Student: The target is the putative N-acetyltransferase YjaB: MPHQNQITSLVPSDYLQALELWESSVRATHSFLTEQEIQSLKPLVHSECLLKIPLFCMRDETGGVIGFIGVDIPKIEALFIDPAWRGKGIGRKLLEYAINELQAELVDVNEQNEQALSFYQHMGFEIAHRSEVDGFGKPYPLLHLKLPG

The starting nanobody, numbered sequentially, is: QVKLEESGGGLVQAGGSLRLSCAASERLSDNSFVAWFRQAPGAEREFVAVISWSDGKAYYADSVKGRFTISRDNAKVTVYLQMNNLKREDTAVYFCAVIAKPGGSFSFGFRHYWGQGTQVTVSS

Predicted structure:
């Protein structure tokens, strides 16, 4: 697989760019977050995701990060795609790597995120169970998806 | 259902100290984060500090690093903001917020649950 080395580890020298990618992705998909709310989450993404979770990325021809996936085996904890690269199969390639090379089996999706749910179901994930509320007793329906096998 | 009560605000001279408290009415999940924001007159709400409920790691805006310390007491379900060497520009209404991280995933939205705020006024 000569070109599979396009998926490489995300390393500390990439973290600034990965945070910028995360910000861009969130601004494009989470319009209800204010800039100051994003700033409150930025150090958490750095400390709880980038520093703690094994991360893998795809790069463009300049070496710039265009998407990354985080797996805390067996659970997918993060999948972010640069908005300019959406619809080009980057998410599928990252997820296939996580499944085949990292033994990812689980992912949680908010029930209202129909696009993400459809994406994971198309990749073979099935709904294993549903939780109805968040830790504050407010409706936050999560679908807990599992890859059969 | 979770209610947040901020307290400890007041008038303080520049260079002084103040400790704010944010008490939650119910236990917080391990996936929760608690943040302090502030809003000066005529300004938008600004991030100040955030702490992970599970492991207590704390992060700060550049404007308050070295002067402010955020901490938690799990038994009292309370988060504190110790503010030292206060400056006139720290004058604001301070709000705490619980941030829930749904499902342990960073790929999807976060929920902020806001308190009512407590006034901090730094005089010369």
């Amino acid at each position: 697989m000569p070109h599979q080395n396009q998926i490489t580890s995300l390393v500390p020298s990439d973290y600034l760019q990965a945070l910028e990618l995360w910000e861009s992705s969130v601004r494009a998909t989470h319009s209800f977050l204010t800039e100051q709310e994003i700033q409150s989450l930025k150090p958490l993404v750095h400390s709880e995701c980038l520093l703690k979770i094994p991360l893998f990325c795809m790069r463009d021809e300049t070496g710039g990060v265009i998407g990354f996936i985080g797996v805390d085996i067996p659970k997918i904890e993060a999948l972010f795609i640069d908005p300019a690269w959406r619809g080009k199969g980057i998410g599928r390639k990252l997820l296939e790597y996580a499944i085949n090379e990292l033994q990812a089996e689980l992912v949680d999706v908010n029930e209202q995120n129909e696009q993400a749910l459809s994406f994971y179901q198309h990749m073979g994930f099935e709904i294993a169970h549903r939780s109805e509320v968040d830790g504050f007793g407010k409706p936050y329906p999560l679908l807990h998806l599992k890859l059969p096998g | 259902q979770v209610k947040l009560e901020e307290s400890g605000g007041g008038l303080v001279q520049a260079g002084g100290s103040l400790r704010l408290s944010c008490a939650a009415s119910e236990r917080l999940s391990d996936n929760s984060f608690v943040a302090w924001f502030r809003q000066a007159p005529g300004a938008e709400r600004e991030f100040v500090a955030v702490i992970s409920w599970s492991d207590g790691k704390a992060y700060y805006a550049d404007s308050v690093k070295g002067r402010f310390t955020i901490s938690r007491d799990n038994a009292k379900v309370t988060v504190y903001l110790q503010m030292n060497n206060l400056k006139r520009e720290d004058t604001a209404v301070y709000f705490c917020a619980v941030i829930a991280k749904p499902g342990g995933s960073f790929s999807f939205g976060f929920r902020h649950y806001w308190g009512q705020g407590t006034q901090v006024t730094v005089s010369s």

Nothing here has been made or measured; all structures and outcomes are predictions. What does F106M in CDR3 do?

Tutor: Predicted binding is essentially unchanged, so the starting design remains the template. Phe106 packs against target Glu48, Cys49 and Phe80, with a backbone hydrogen bond to Glu77. Methionine reaches target Ala116 and Phe119 instead, apparently trading one hydrophobic patch for another.

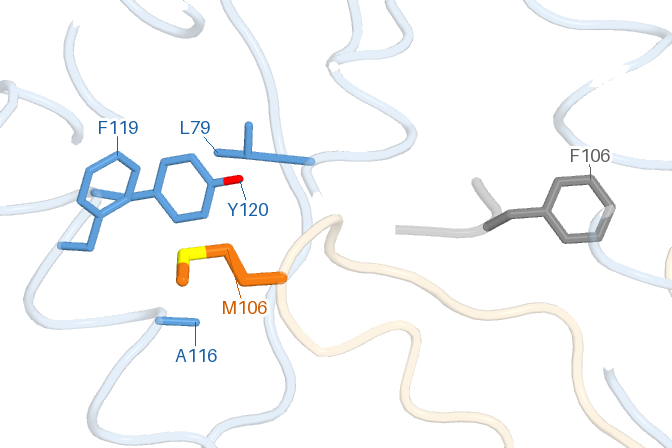
F106M, with the old binder overlaid on the new pose: old side chain gray, new orange, and target Leu79, Ala116, Phe119 and Tyr120 blue. Each close-up shows one of several predicted models, with close polar atoms joined by dashes; only those that persist from model to model count as bonds in the text.

Student: And F33E, in CDR1?

Tutor: It is predicted to impair binding severely and is dropped. Phe33 rests on target Leu44 and Glu48, whereas the variant finds no reliable placement. Glutamate probably both removes hydrophobic cover and repels Glu48.

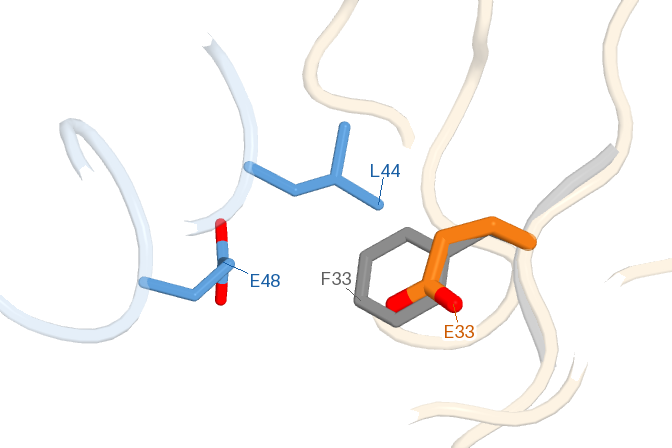
F33E overlaid on the earlier pose, with target Leu44 and Glu48.

Student: What about A100Q, in CDR3?

Tutor: This swap is predicted to stabilize the complex and joins the template. Both side chains touch target Phe136. The longer glutamine may cover more of the ring, though the contacts don't settle why it helps.

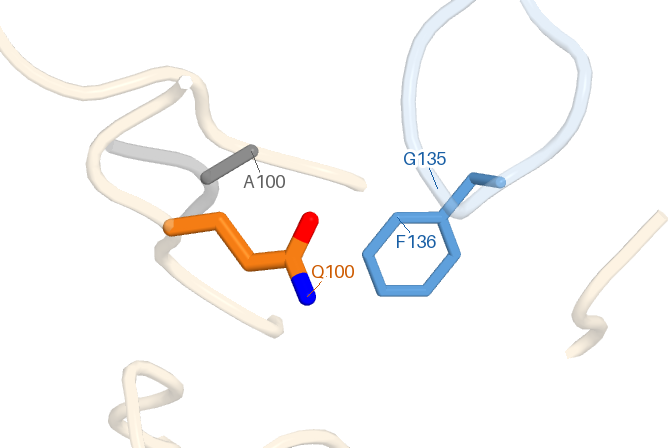
A100Q with target Gly135 and Phe136.

Student: Suppose V50Y in CDR2 comes with H112L in CDR3.

Tutor: The modelled interaction gets stronger, and both carry forward. Valine touches only target Leu44; tyrosine also packs on Glu48 and hydrogen-bonds to Ser47 and Glu48, suiting a partly oily, partly polar helix. Leu112 keeps histidine's packing on target Glu37 and Leu41 but gives up a hydrogen bond to Ser40. This step can't divide the credit.

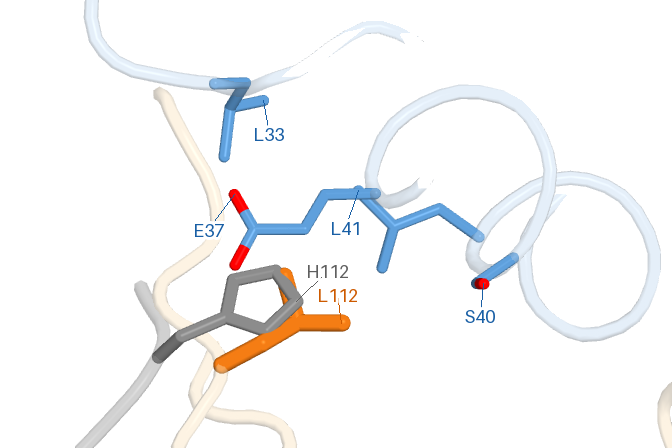
H112L with target Leu33, Glu37, Ser40 and Leu41.

Student: How does G109F in CDR3 fare?

Tutor: Predicted binding is weaker, so glycine stays. Its backbone hydrogen bond to target His30 gives way to ring packing on His30 and Phe32, which perhaps doesn't repay the loss in this pose.

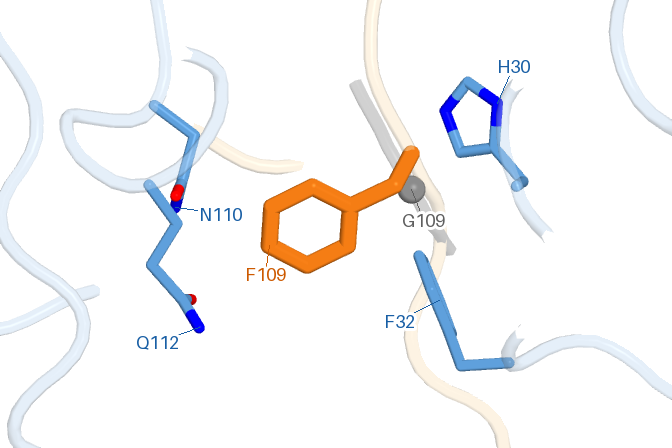
G109F with target His30, Phe32, Asn110 and Gln112.

Student: And S29I in CDR1 together with Y50T?

Tutor: The pair is predicted to destabilize the complex greatly and is discarded. Ser29 touches target Phe136, and Tyr50 holds Leu44, Ser47 and Glu48, but the variant has no dependable pose. Threonine may be too short to replace tyrosine, though isoleucine could share the blame.

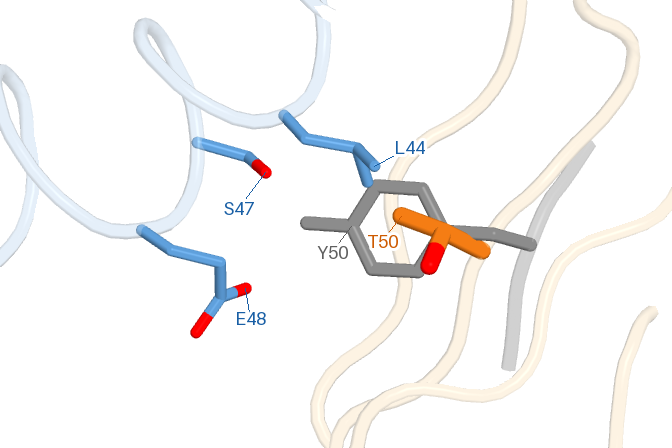
Y50T with target Leu44, Ser47 and Glu48.

Student: What happens with P102L, in CDR3?

Tutor: It is predicted to improve binding and enters the template. Proline packs on target Asp134, with a backbone hydrogen bond to Gly135. Leucine meets target Phe32 and Tyr140, plausibly better partners for a nonpolar side chain. The pose also shifts, moving binder Gln100 from target Phe136 to Val133.

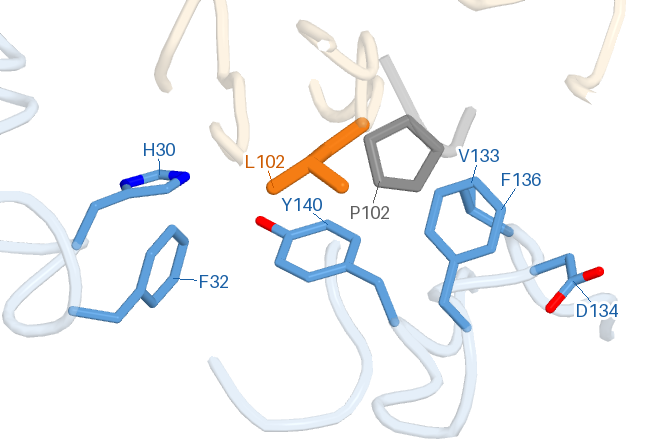
P102L with target Phe32, Asp134 and Tyr140 among its neighbors.

Student: And L102R at that position?

Tutor: The modelled interaction gets weaker, so leucine stays. In a shifted pose, arginine packs on target Asp134 and Tyr140 and hydrogen-bonds to the backbone of Val133 and Tyr140, but leaves Phe32. That aromatic patch seems to prefer a hydrophobic partner.

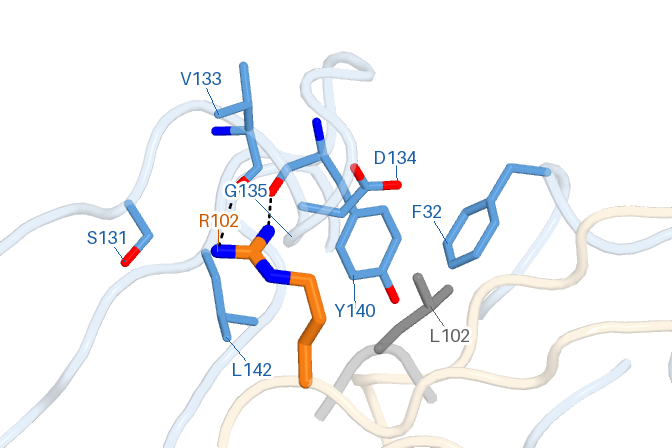
L102R with target Phe32, Val133, Asp134 and Tyr140.

Student: What about Y50V plus Q100V?

Tutor: Together they are predicted to impair binding, and neither is kept. Val50 only grazes target Leu44 and Ser47, without tyrosine's hydrogen bonds. Val100 touches target Phe136, giving up glutamine's packing on Val133 and its bond to the Asp134 backbone. Either loss could matter, and new salt bridges elsewhere don't compensate.

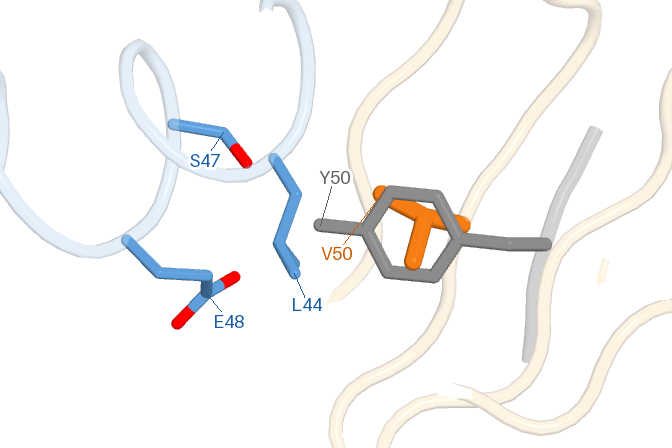
Y50V with target Leu44, Ser47 and Glu48.

Student: How does G109F do on the current template?

Tutor: This time predicted binding holds level, and the swap isn't adopted. Glycine now only brushes target His30, while phenylalanine packs on His30 and Asn110. There is no longer a backbone bond to lose, which may explain the different result.

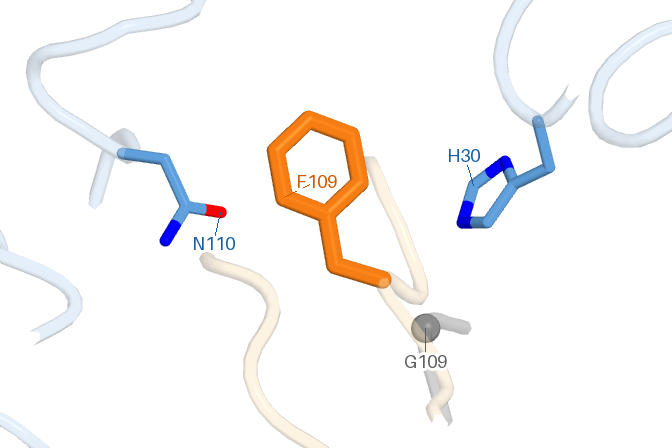
G109F with target His30 and Asn110.

Student: And F108I with R111D, both in CDR3?

Tutor: The modelled interaction is about as strong, leaving the template unchanged. The pose shifts: Phe108 sits among target Trp22, Cys49, Ile53, Ala78 and Phe80, whereas isoleucine lies against Asp108, Tyr140 and Leu142. Arg111 packs on target Phe32 and bonds to the Lys138 backbone; aspartate forms a salt bridge with Lys138 but sits near the like-charged Asp134. Gains and losses may cancel.

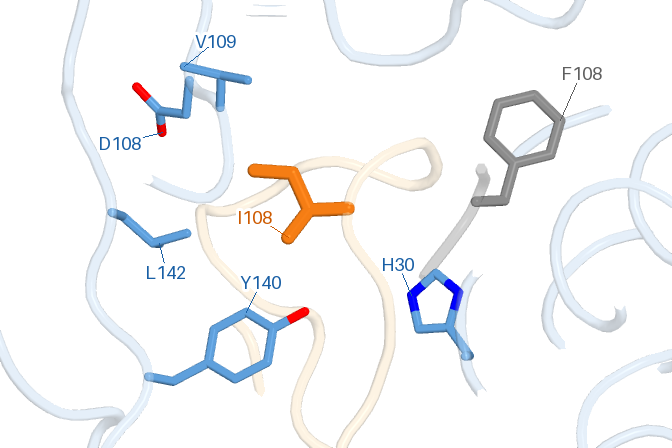
F108I, with the old binder overlaid on the new pose, beside target His30, Asp108, Tyr140 and Leu142.

Student: What do F33H and, in CDR3, S107F do together?

Tutor: Predicted binding is far weaker, so both are dropped. With no credible pose, neither Phe33's packing on target Leu44 and Glu48 nor Ser107's hydrogen bond to target His30 has a clear replacement. Histidine may be too polar, or phenylalanine too bulky.

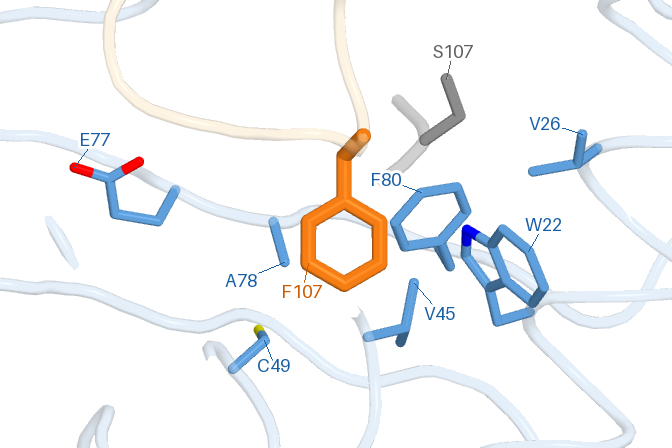
S107F with target Trp22, Val26, Val45 and Phe80 among its neighbors.

Student: And K101R, in CDR3?

Tutor: Predicted binding hardly moves, and lysine stays. It skims target Val133, while arginine also skims Glu48, Cys49 and Ile53. Both carry the same charge, and neither engages firmly.

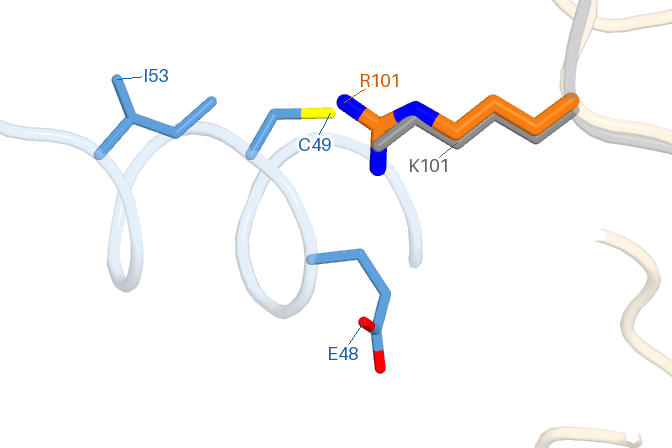
K101R with target Glu48, Cys49 and Ile53.

Student: What about L112Y?

Tutor: It is predicted to destabilize the complex sharply, so leucine remains. Tyrosine keeps target Glu37 and Leu41, adds Leu33, and hydrogen-bonds to Ser40 and the Glu37 backbone. But the pose shifts, and binder Ser105 loses its backbone bonds to target Leu79 and Asp108. The larger ring may gain locally at the rest of the loop's expense.

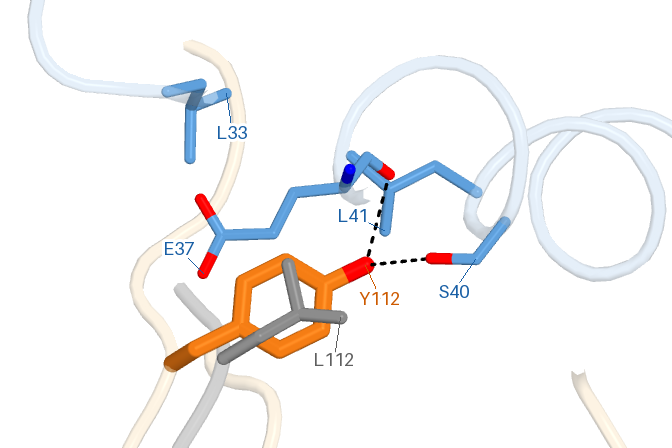
L112Y with target Leu33, Glu37, Ser40 and Leu41.

Student: How about G103N, in CDR3?

Tutor: The modelled interaction stays much the same, as does the template. Glycine lightly touches target Tyr140 and Leu142; asparagine packs on Asp108 and makes a backbone hydrogen bond to Tyr140. Binder Gln100 meanwhile loses its bond to target Asp134, possibly offsetting that.

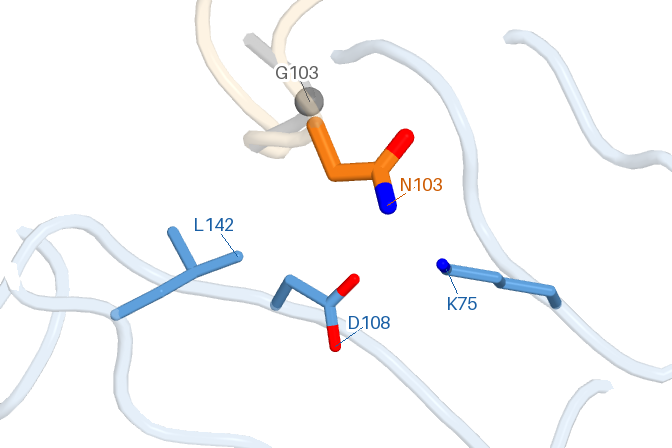
G103N with target Lys75, Asp108 and Leu142.

Student: And Y50V alone?

Tutor: Predicted binding becomes much weaker, so tyrosine stays. Valine keeps target Leu44 but loses the Glu48 packing and the hydrogen bonds to Ser47 and Glu48, and binder Ser105 loses its bond to target Leu79. This isolates Tyr50's value in this template. The contacts don't explain why pairing the swap with Q100V costs less.

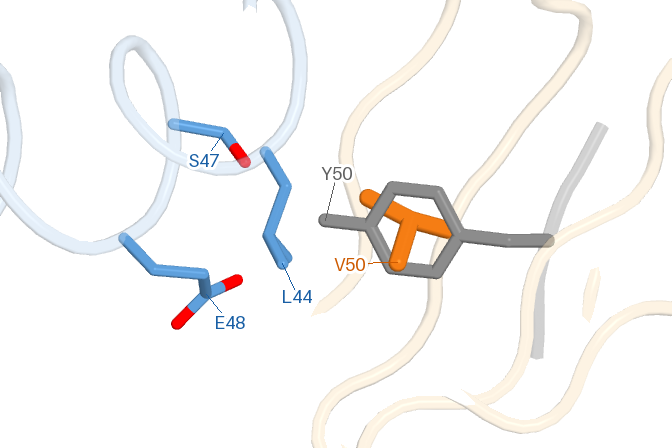
Y50V with target Leu44, Ser47 and Glu48.

Student: What does Y59S in CDR2 do?

Tutor: It leaves predicted binding about where it is and isn't taken up. Tyrosine packs on target Ser47, which serine scarcely reaches, so that contact seems dispensable.

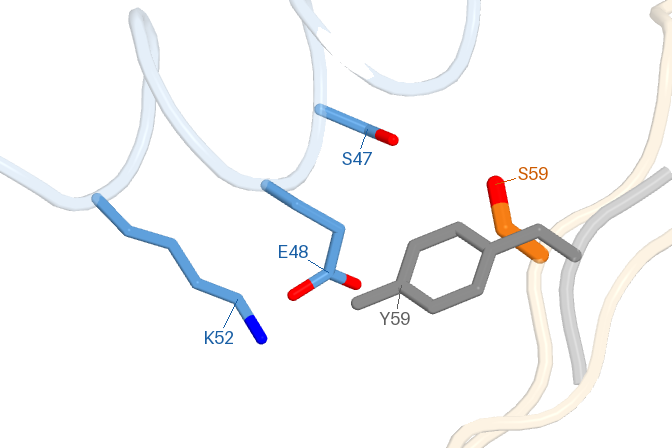
Y59S with target Ser47, Glu48 and Lys52.

Student: Which design comes out best overall?

Tutor: The template carrying V50Y, A100Q, P102L and H112L. Its predicted binding is far stronger than the starting design's, with a confidently modelled interface. Its sequence is: QVKLEESGGGLVQAGGSLRLSCAASERLSDNSFVAWFRQAPGAEREFVAYISWSDGKAYYADSVKGRFTISRDNAKVTVYLQMNNLKREDTAVYFCAVIQKLGGSFSFGFRLYWGQGTQVTVSS

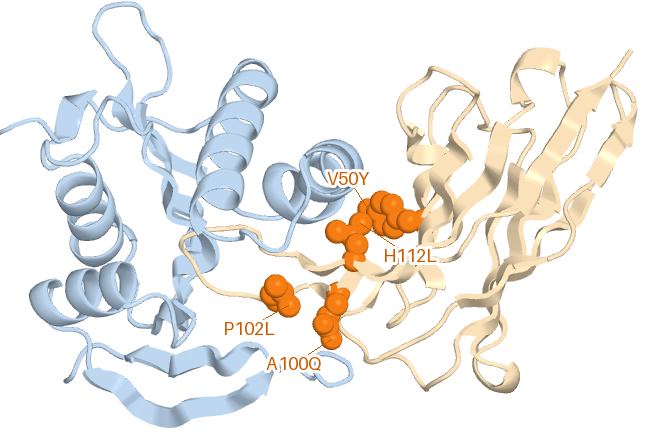
The final complex, with the target pale blue, the binder pale orange and the changed side chains as orange spheres.

Student: So what does this target want from a binder?

Tutor: The predictions favor aromatic cover of the target helix around Leu44 and Glu48, supplied by binder Phe33 and Tyr50, whose hydroxyl can also bond to Ser47 and Glu48. In CDR3 they favor a hydrophobic leucine at 102 against target Phe32 and Tyr140, glutamine at 100 reaching the Asp134 backbone, and a moderately sized side chain such as leucine at 112.

Binder Phe106, Phe108 and Phe110 fill hydrophobic patches while Ser105 bonds to the target backbone, although 106 and 108 tolerate other nonpolar residues in the variants tried. Binder positions 59, 101 and 103 seem permissive. The predictions argue against glutamate at 33, short side chains at 50, arginine at 102 and tyrosine at 112, and against added contacts that cost CDR3 its fit elsewhere.